# Shaping a minibinder for a PadR-family protein

The target is a transcription regulator PadR N-terminal domain-containing protein from the Terrabacteria group, and the sequence may represent just one domain. Its binding site combines a helix, the loop leading into it and a nearby stretch of strand.

Target sequence: MVDREFFLGFIRIHILYHAQNEPIFGAEIARELGRHCYTITAGTLYPLLHRLQAEGYLESFPRVEQGKQRKYYRTTLKGSEMLNECRKQIRELVDEVLG

Starting minibinder, 83 residues: SVEEMLEDLKEVLKYLKKYASQMDEDQFVDIVKDIKSKLGKLVKEMKKEGVSDKEIKKVVKDAKKTIKEALKIFKKAQKEAAQ

The predicted pose of the binder on its target:
């Protein structure tokens, strides 16, 4: 398992990517991360989501489903721009580290 | 280590209490479950390291108190949102 600081950096990028196309809620985010071998606890995930929102990279809104209110997250325009910057750095890392 | 596990637990408890009013039910429940799991692992490690029963009980009591306070905040916020 990678160190926590590296782990959280990868997780932030994954969150922005998965929330870019369709709104997604916390449990779905955790499930998608798990599919990519990132096991994350609720106590780590939700503070990350809150921080991404405070930084302006995510937005959230309630959606009522069968009488239950659920918070959905979506990547903002600012978040998408940051993800594009990360893509440039990811490409350089792949060329350098894997190439 | 016990110190790292205790710091991690305290950070999640602080987050829970500070932001309980903004959480939905799924979020609140999942964070509480994580806190209880972390607490259980911490208690096990504290016993392994020879920490006194008195100190272990204080850690458990403080965590439970914080969860109860956060629950009151969460329920109040849910009631107000339903109006």
């Amino acid at each position: 398992m990678v160190d926590r600081e590296f782990f959280l950096g990868f997780i932030r990028i994954h969150i922005l990517y998965h929330a870019q196309n369709e709104p997604i809620f916390g449990a779905e985010i955790a499930r998608e991360l798990g599919r990519h071998c990132y096991t994350i606890t609720a106590g780590t995930l939700y503070p990350l989501l809150h921080r991404l929102q405070a930084e302006g990279y995510l937005e959230s809104f309630p959606r009522v489903e069968q009488g239950k209110q659920r918070k959905y997250y979506r990547t903002t325009l600012k978040g998408s721009e940051m993800l594009n910057e990360c893509r440039k750095q990811i490409r350089e890392l792949v060329d350098e580290v894997l190439g | 280590s016990v110190e790292e596990m205790l710091e991690d637990l305290k950070e999640v408890l602080k987050y829970l209490k500070k932001y309980a009013s903004q959480m939905d039910e799924d979020q609140f429940v999942d964070i509480v479950k994580d806190i209880k799991s972390k607490l259980g692992k911490l208690v096990k490690e504290m016993k392994k390291e020879g920490v006194s029963d008195k100190e272990i009980k204080k850690v458990v009591k403080d965590a439970k108190k914080t969860i109860k306070e956060a629950l009151k905040i969460f329920k109040k916020a849910q009631k107000e949102a339903a109006q």

Every structure and effect on binding here is a computed estimate, not a measurement.

On binder helix 1, V12, Y15 and Y19 lie along the target helix from G43 to H50. Binder Q22 and loop residue D24 hydrogen-bond to target K71. On binder helix 2, D26 pairs with target K68 and R70, Q27 and I31 meet target Y46, and D34 reaches target T41 and G43.

Each variant is made from the incumbent, the best design so far, and its mutations carry forward only if it takes that place. Mutations always refer to the binder, and target residues are marked as such.

## Q22->R/Q27->Y

Problem: Does Q22->R/Q27->Y improve complementarity with the target?

Solution: No, predicted binding worsens sharply. Q22 hydrogen-bonds through its backbone to target K71 and Q27 rests against target Y46, but the variant cannot be placed reliably. Arginine may be repelled by the lysine, or tyrosine may crowd the target's ring.

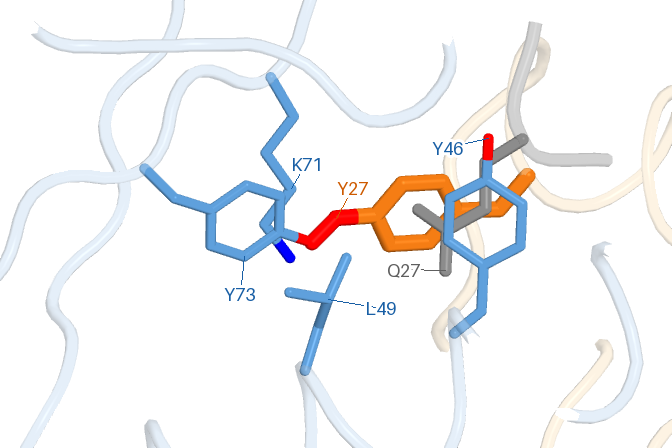
Q27->Y beside target Y46, K71 and Y73, with the old side chain gray, the new one orange and target residues blue. Throughout, dashed lines are the polar contacts of just the one model drawn; only those that persist from model to model count as bonds in the text.

## Q27->H/D34->Y

Problem: How does Q27->H/D34->Y compare with the incumbent in affinity?

Solution: It is predicted to fall far short, with no dependable binding mode. D34 hydrogen-bonds to target T41 and the backbone of target G43. A carboxylate suits the start of a helix, and tyrosine may imitate it poorly, though losing Q27 could matter too.

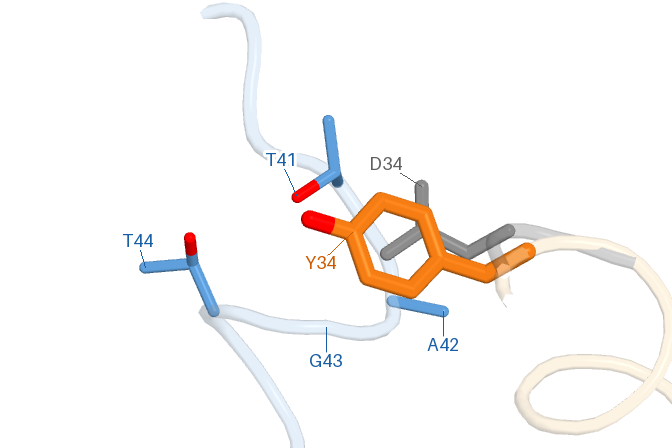
D34->Y beside target T41, A42, G43 and T44.

## Y19->W/Q22->M/D30->P

Problem: Is binding impaired by Y19->W/Q22->M/D30->P?

Solution: Yes, modelled binding is severely impaired. W19 still meets target H50, and D34 gains contact with target G43, but M22 only grazes target K71, losing the hydrogen bond. Proline at 30 may also distort helix 2.

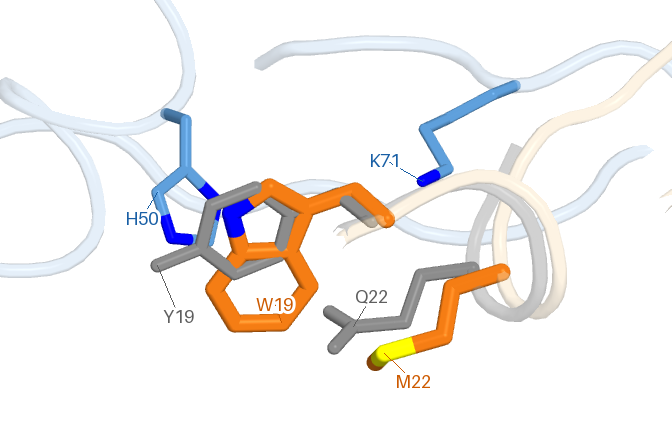
Y19->W/Q22->M with target H50 and K71.

## V12->A/Q27->D

Problem: Does V12->A/Q27->D improve the fit?

Solution: No, computed binding is much worse, and the binder's placement becomes uncertain. Alanine may be too small to cover target G43 as valine does, while aspartate puts a shorter, charged side chain where Q27 meets target Y46.

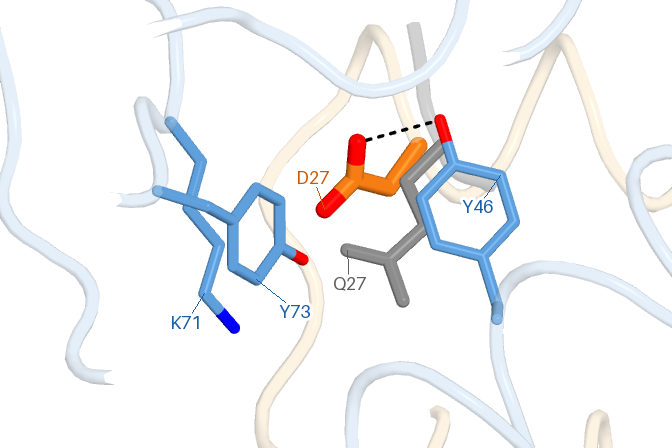
Q27->D near target Y46, K71 and Y73.

## D24->E/D30->V

Problem: How does D24->E/D30->V measure up against the incumbent?

Solution: Its predicted affinity falls far short, and no convincing complex emerges. An extra methylene may misalign the hydrogen bond from D24 to the backbone of target K71. D30 only brushes target A42 and Y46, but branched valine could weaken helix 2.

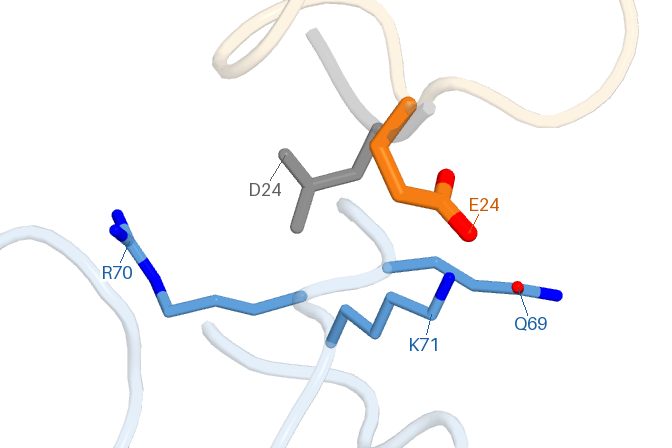
D24->E alongside target Q69, R70 and K71.

## Q27->R/I31->R

Problem: Does Q27->R/I31->R impair binding?

Solution: Yes, the predicted loss is large, and the docking is unreliable. Both original residues lie against target Y46, with I31 also covering target A42. Two long, positive side chains probably fit poorly on this small, largely nonpolar patch near a basic strand.

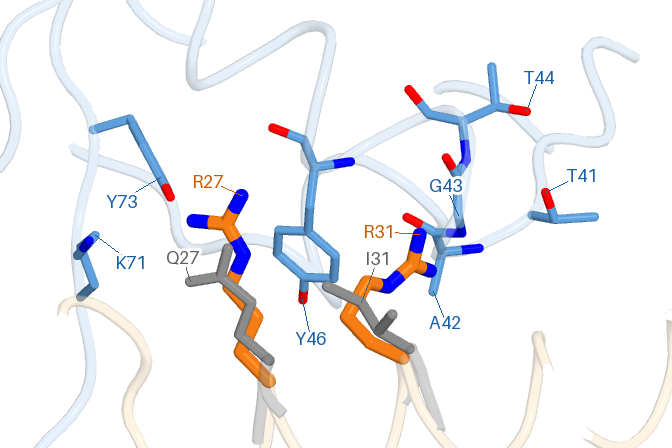
Q27->R/I31->R laid onto the earlier design's pose, near target A42, Y46, K71 and Y73.

## Y19->M/D24->L/D30->M

Problem: Does Y19->M/D24->L/D30->M make the interface more complementary?

Solution: No, expected binding worsens greatly, leaving no clear pose. Leucine's side chain cannot hydrogen-bond to target K71, and methionine at 19 removes the ring facing target H50. Either could contribute, as could the change at 30.

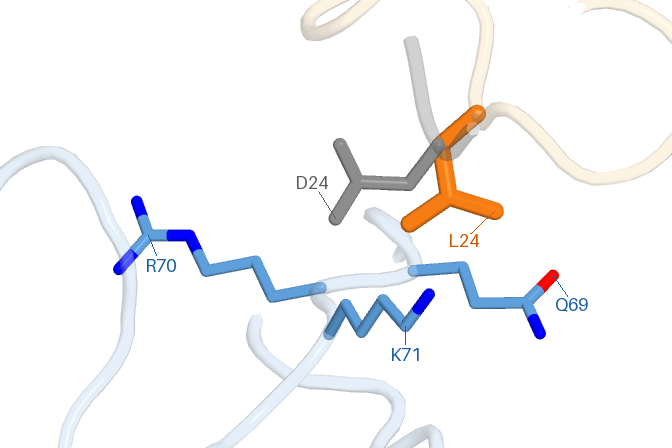
D24->L beside target Q69, R70 and K71.

## Y15->I/Y19->L/D24->W

Problem: How does Y15->I/Y19->L/D24->W compare in affinity?

Solution: It is modelled as far weaker, without a trustworthy placement. Y15 spans target Y46, P47 and H50, and Y19 also touches that histidine. Smaller aliphatic residues may leave this surface uncovered, while tryptophan replaces the loop's compact hydrogen-bonding group with bulk.

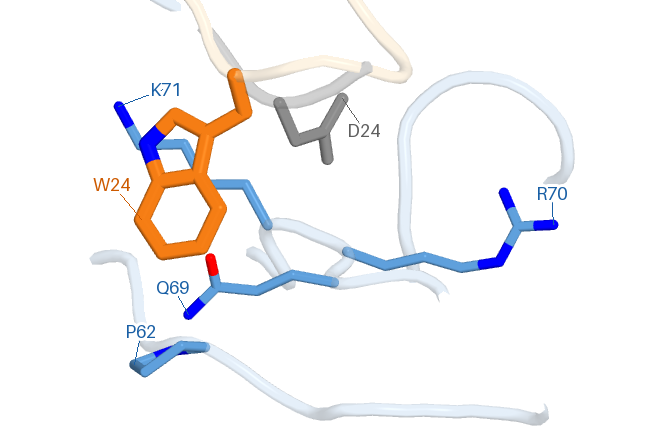
D24->W with target P62, Q69, R70 and K71.

## Y15->F/V29->A

Problem: Is binding impaired by Y15->F/V29->A?

Solution: Not at all; predicted binding is enhanced, and this variant becomes the incumbent. F15 loses tyrosine's hydrogen bond to the backbone of target Y46 but still lies against target Y46, P47 and H50, suggesting that the ring matters more than the hydroxyl. Q27 gains a hydrogen bond to target Y73.

Position 29 makes no lasting target contact either way, although alanine may stabilize helix 2. Neither mutation can be credited alone.

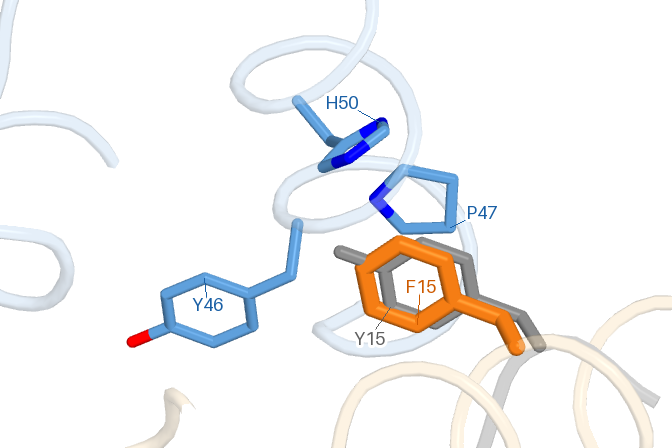
Y15->F against target Y46, P47 and H50.

## F15->L/D30->V

Problem: Does F15->L/D30->V improve complementarity?

Solution: No, computed binding drops steeply, and no reliable arrangement appears. Leucine lacks the flat face that F15 offers target Y46, P47 and H50. However, D30->V also occurs in an earlier weakened variant, so the cause is ambiguous.

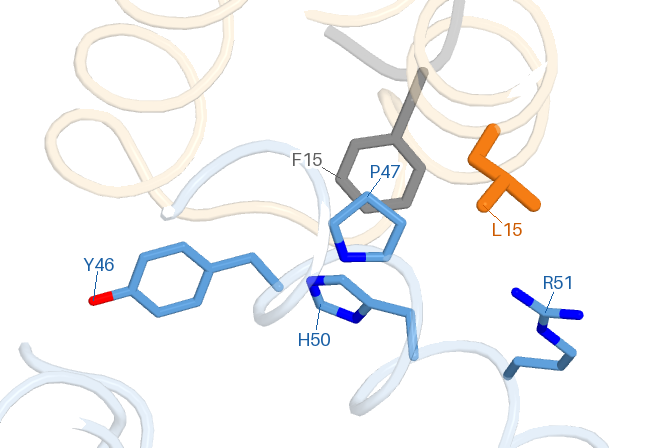
F15->L near target Y46, P47, H50 and R51.

## E25->Q/I31->F

Problem: Where does E25->Q/I31->F stand relative to the incumbent?

Solution: It falls short in predicted affinity. F31 keeps isoleucine's contacts with target A42 and Y46 and adds target G43 and P47. Yet D34 loses its hydrogen bond to target T41, and position 25, on helix 2, loses its faint contact with target K68. The larger ring may gain coverage at its neighbors' expense.

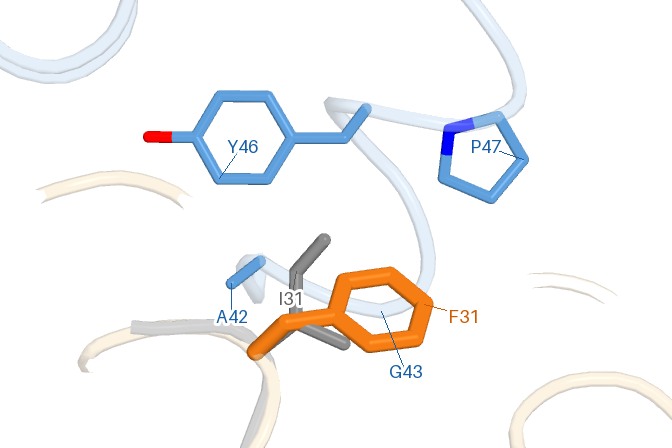
I31->F among target A42, G43, Y46 and P47.

## F15->L/D26->S/Q27->N

Problem: Does binding suffer with F15->L/D26->S/Q27->N?

Solution: Yes, it is predicted to suffer heavily, and the pose is unresolved. Besides the loss of the ring at 15, serine cannot form D26's salt bridges to target K68 and R70, and asparagine may be too short to reach target Y73.

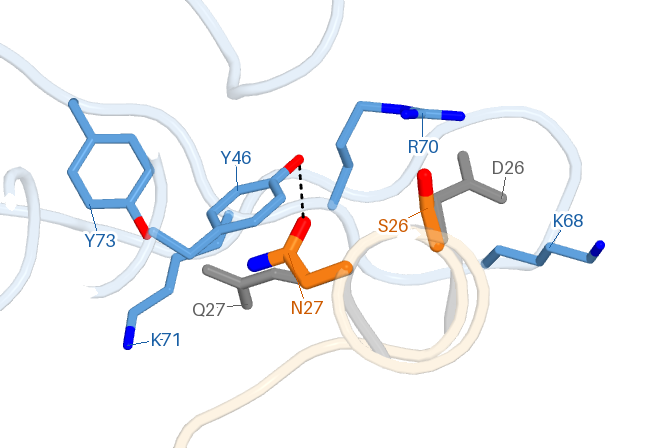
D26->S/Q27->N with target Y46, K68, R70, K71 and Y73.

## Q22->F/D34->E

Problem: Does Q22->F/D34->E give a better fit?

Solution: No, modelled binding is far worse. F22 retains the backbone hydrogen bond to target K71. E34 keeps aspartate's contacts and adds a hydrogen bond to the backbone of target A42, while D30 gains one to target Y46. These contacts do not explain the decline.

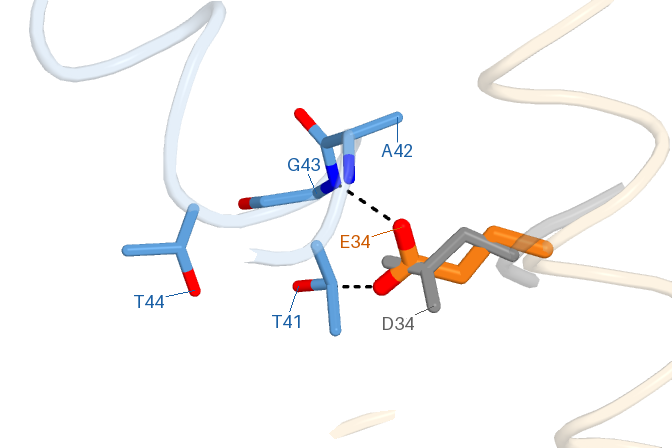
D34->E next to target T41, A42, G43 and T44.

## V12->P/D30->E/K38->Y

Problem: How does V12->P/D30->E/K38->Y compare with the incumbent?

Solution: Its expected affinity is far lower. E30 hydrogen-bonds to target Y46, but P12 scarcely reaches target G43, and Y38, on helix 2, loses lysine's light touch on target T41. D34 trades its hydrogen bond to that threonine for one to the backbone of target A42. Disruption of helix 1 by proline may outweigh any gains.

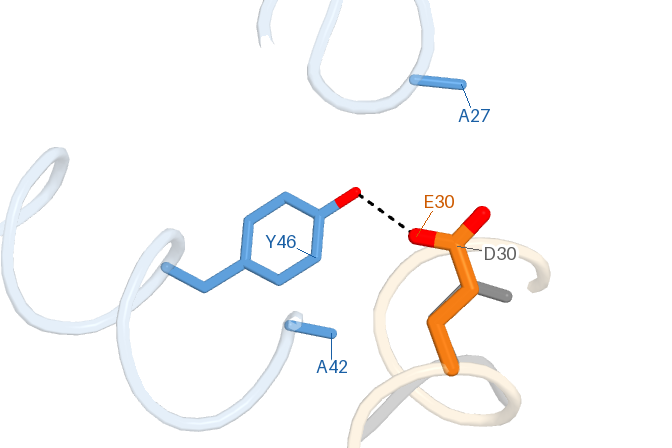
D30->E near target A27, A42 and Y46.

## F15->Y/Q27->L

Problem: Is binding impaired by F15->Y/Q27->L?

Solution: Yes, predicted binding is badly impaired, with no credible pose. Because the starting design docks with Y15, suspicion falls on L27, which lacks the amide for hydrogen-bonding to target Y73 and may sit poorly against target Y46 and K71.

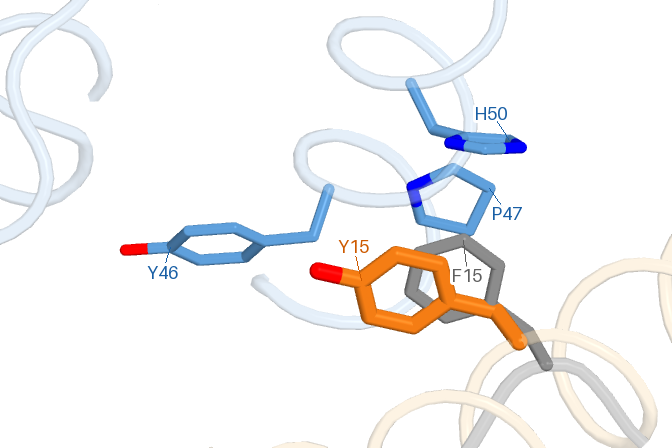
F15->Y beside target Y46, P47 and H50.

## E25->D/D30->Y

Problem: Does E25->D/D30->Y improve the interface?

Solution: No, computed binding worsens. D25 makes firmer contact with target K68 than glutamate does, while Y30 merely skims target A27, A42 and Y46. The contacts offer no clear cause, though the ring may remain largely exposed.

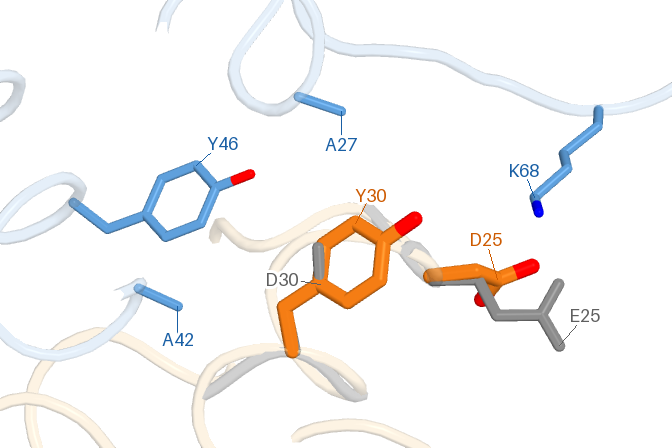
E25->D/D30->Y with target A27, A42, Y46 and K68.

## Y19->Q/D26->E

Problem: How does Y19->Q/D26->E fare against the incumbent?

Solution: It matches closely in predicted affinity, so the incumbent stays. Q19 touches target H50 without the hydrogen bond that the incumbent's Y19 makes. E26 keeps the salt bridge to target R70 but not to target K68, suggesting that pairing with the arginine may suffice.

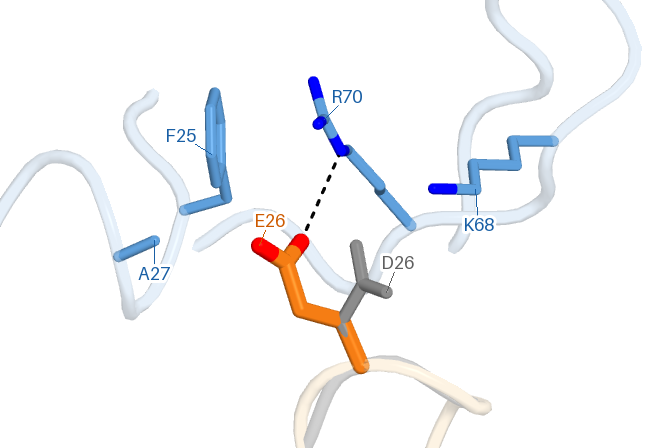
D26->E near target F25, A27, K68 and R70.

## L13->A/Y19->R/I31->L

Problem: Does L13->A/Y19->R/I31->L impair binding?

Solution: Not at all; modelled binding is enhanced, and all three mutations carry forward. R19 preserves both the packing and the hydrogen bond with target H50, as a long chain with a polar tip can. L31 keeps nonpolar contact with target A42 and Y46, while position 13, on helix 1, still lacks a steady target partner.

D30 gains a hydrogen bond to target Y46 as D34 loses its bond to target T41. Helix 2 may settle differently, but no single mutation is isolated as the cause.

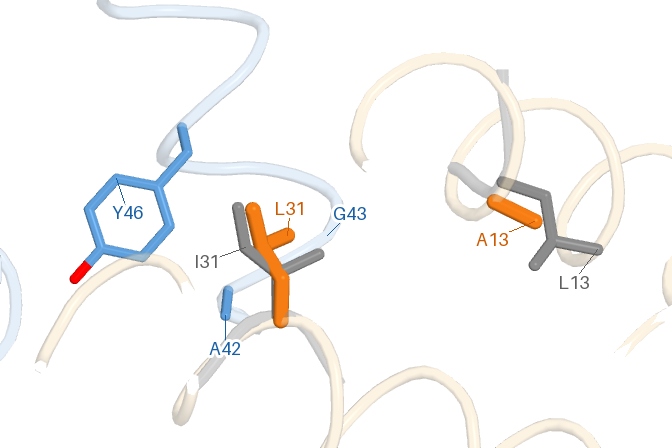
L13->A/I31->L with target A42, G43 and Y46.

## D26->G/L31->E

Problem: Does D26->G/L31->E improve complementarity?

Solution: No, predicted binding is far worse, and the binder finds no settled position. Glycine removes the charge that pairs with target K68 and R70 and may loosen helix 2. Glutamate is probably costly to bury against target A42 and Y46.

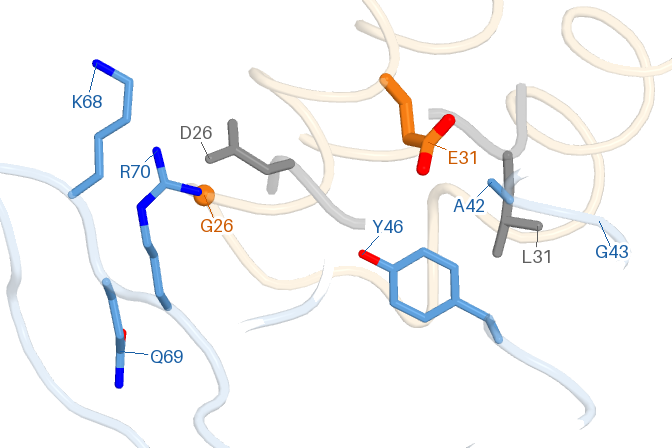
D26->G/L31->E near target A42, Y46, K68 and R70.

## What the predictions favor

The best design carries L13->A/Y15->F/Y19->R/V29->A/I31->L. It is predicted to bind far better than the start, and its interface is modelled with confidence.

Final sequence: SVEEMLEDLKEVAKFLKKRASQMDEDQFADLVKDIKSKLGKLVKEMKKEGVSDKEIKKVVKDAKKTIKEALKIFKKAQKEAAQ

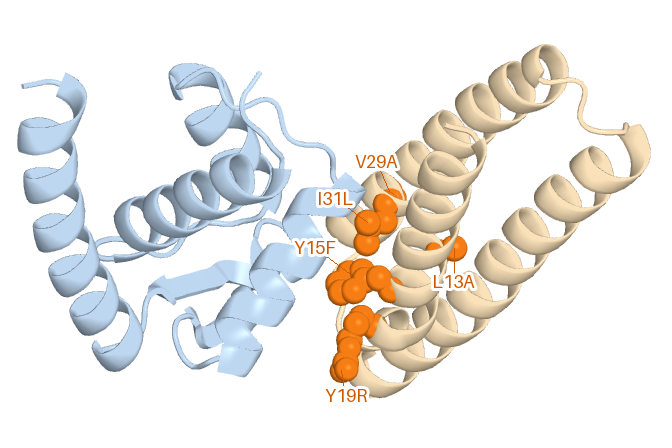
The whole final complex, with the target pale blue, the binder pale orange and side chains that differ from the start as orange spheres.

Since mutations always come in combinations, preferences at single positions are inferences. Along the target helix, the predictions favor valine at binder position 12 over target G43, phenylalanine at 15 across target Y46, P47 and H50, and leucine at 31 against target A42 and Y46. Position 19 suits a polar-tipped side chain that reaches target H50: arginine in the best design, with tyrosine and glutamine tolerated.

Toward the target strand, they favor Q22 and D24 holding target K71, an acid at 26 facing target R70, and Q27 linking target Y46, K71 and Y73. Every variant that replaces D24 or Q27 loses a reliable pose. Aspartates at 30 and 34 are also favored, hydrogen-bonding to target Y46 and the backbone of target G43 respectively.

The predictions argue against proline in either interface helix, losing the ring at 15 or the acid at 26, and placing charge or aromatic bulk at 31. Added contacts alone do not ensure better predicted binding.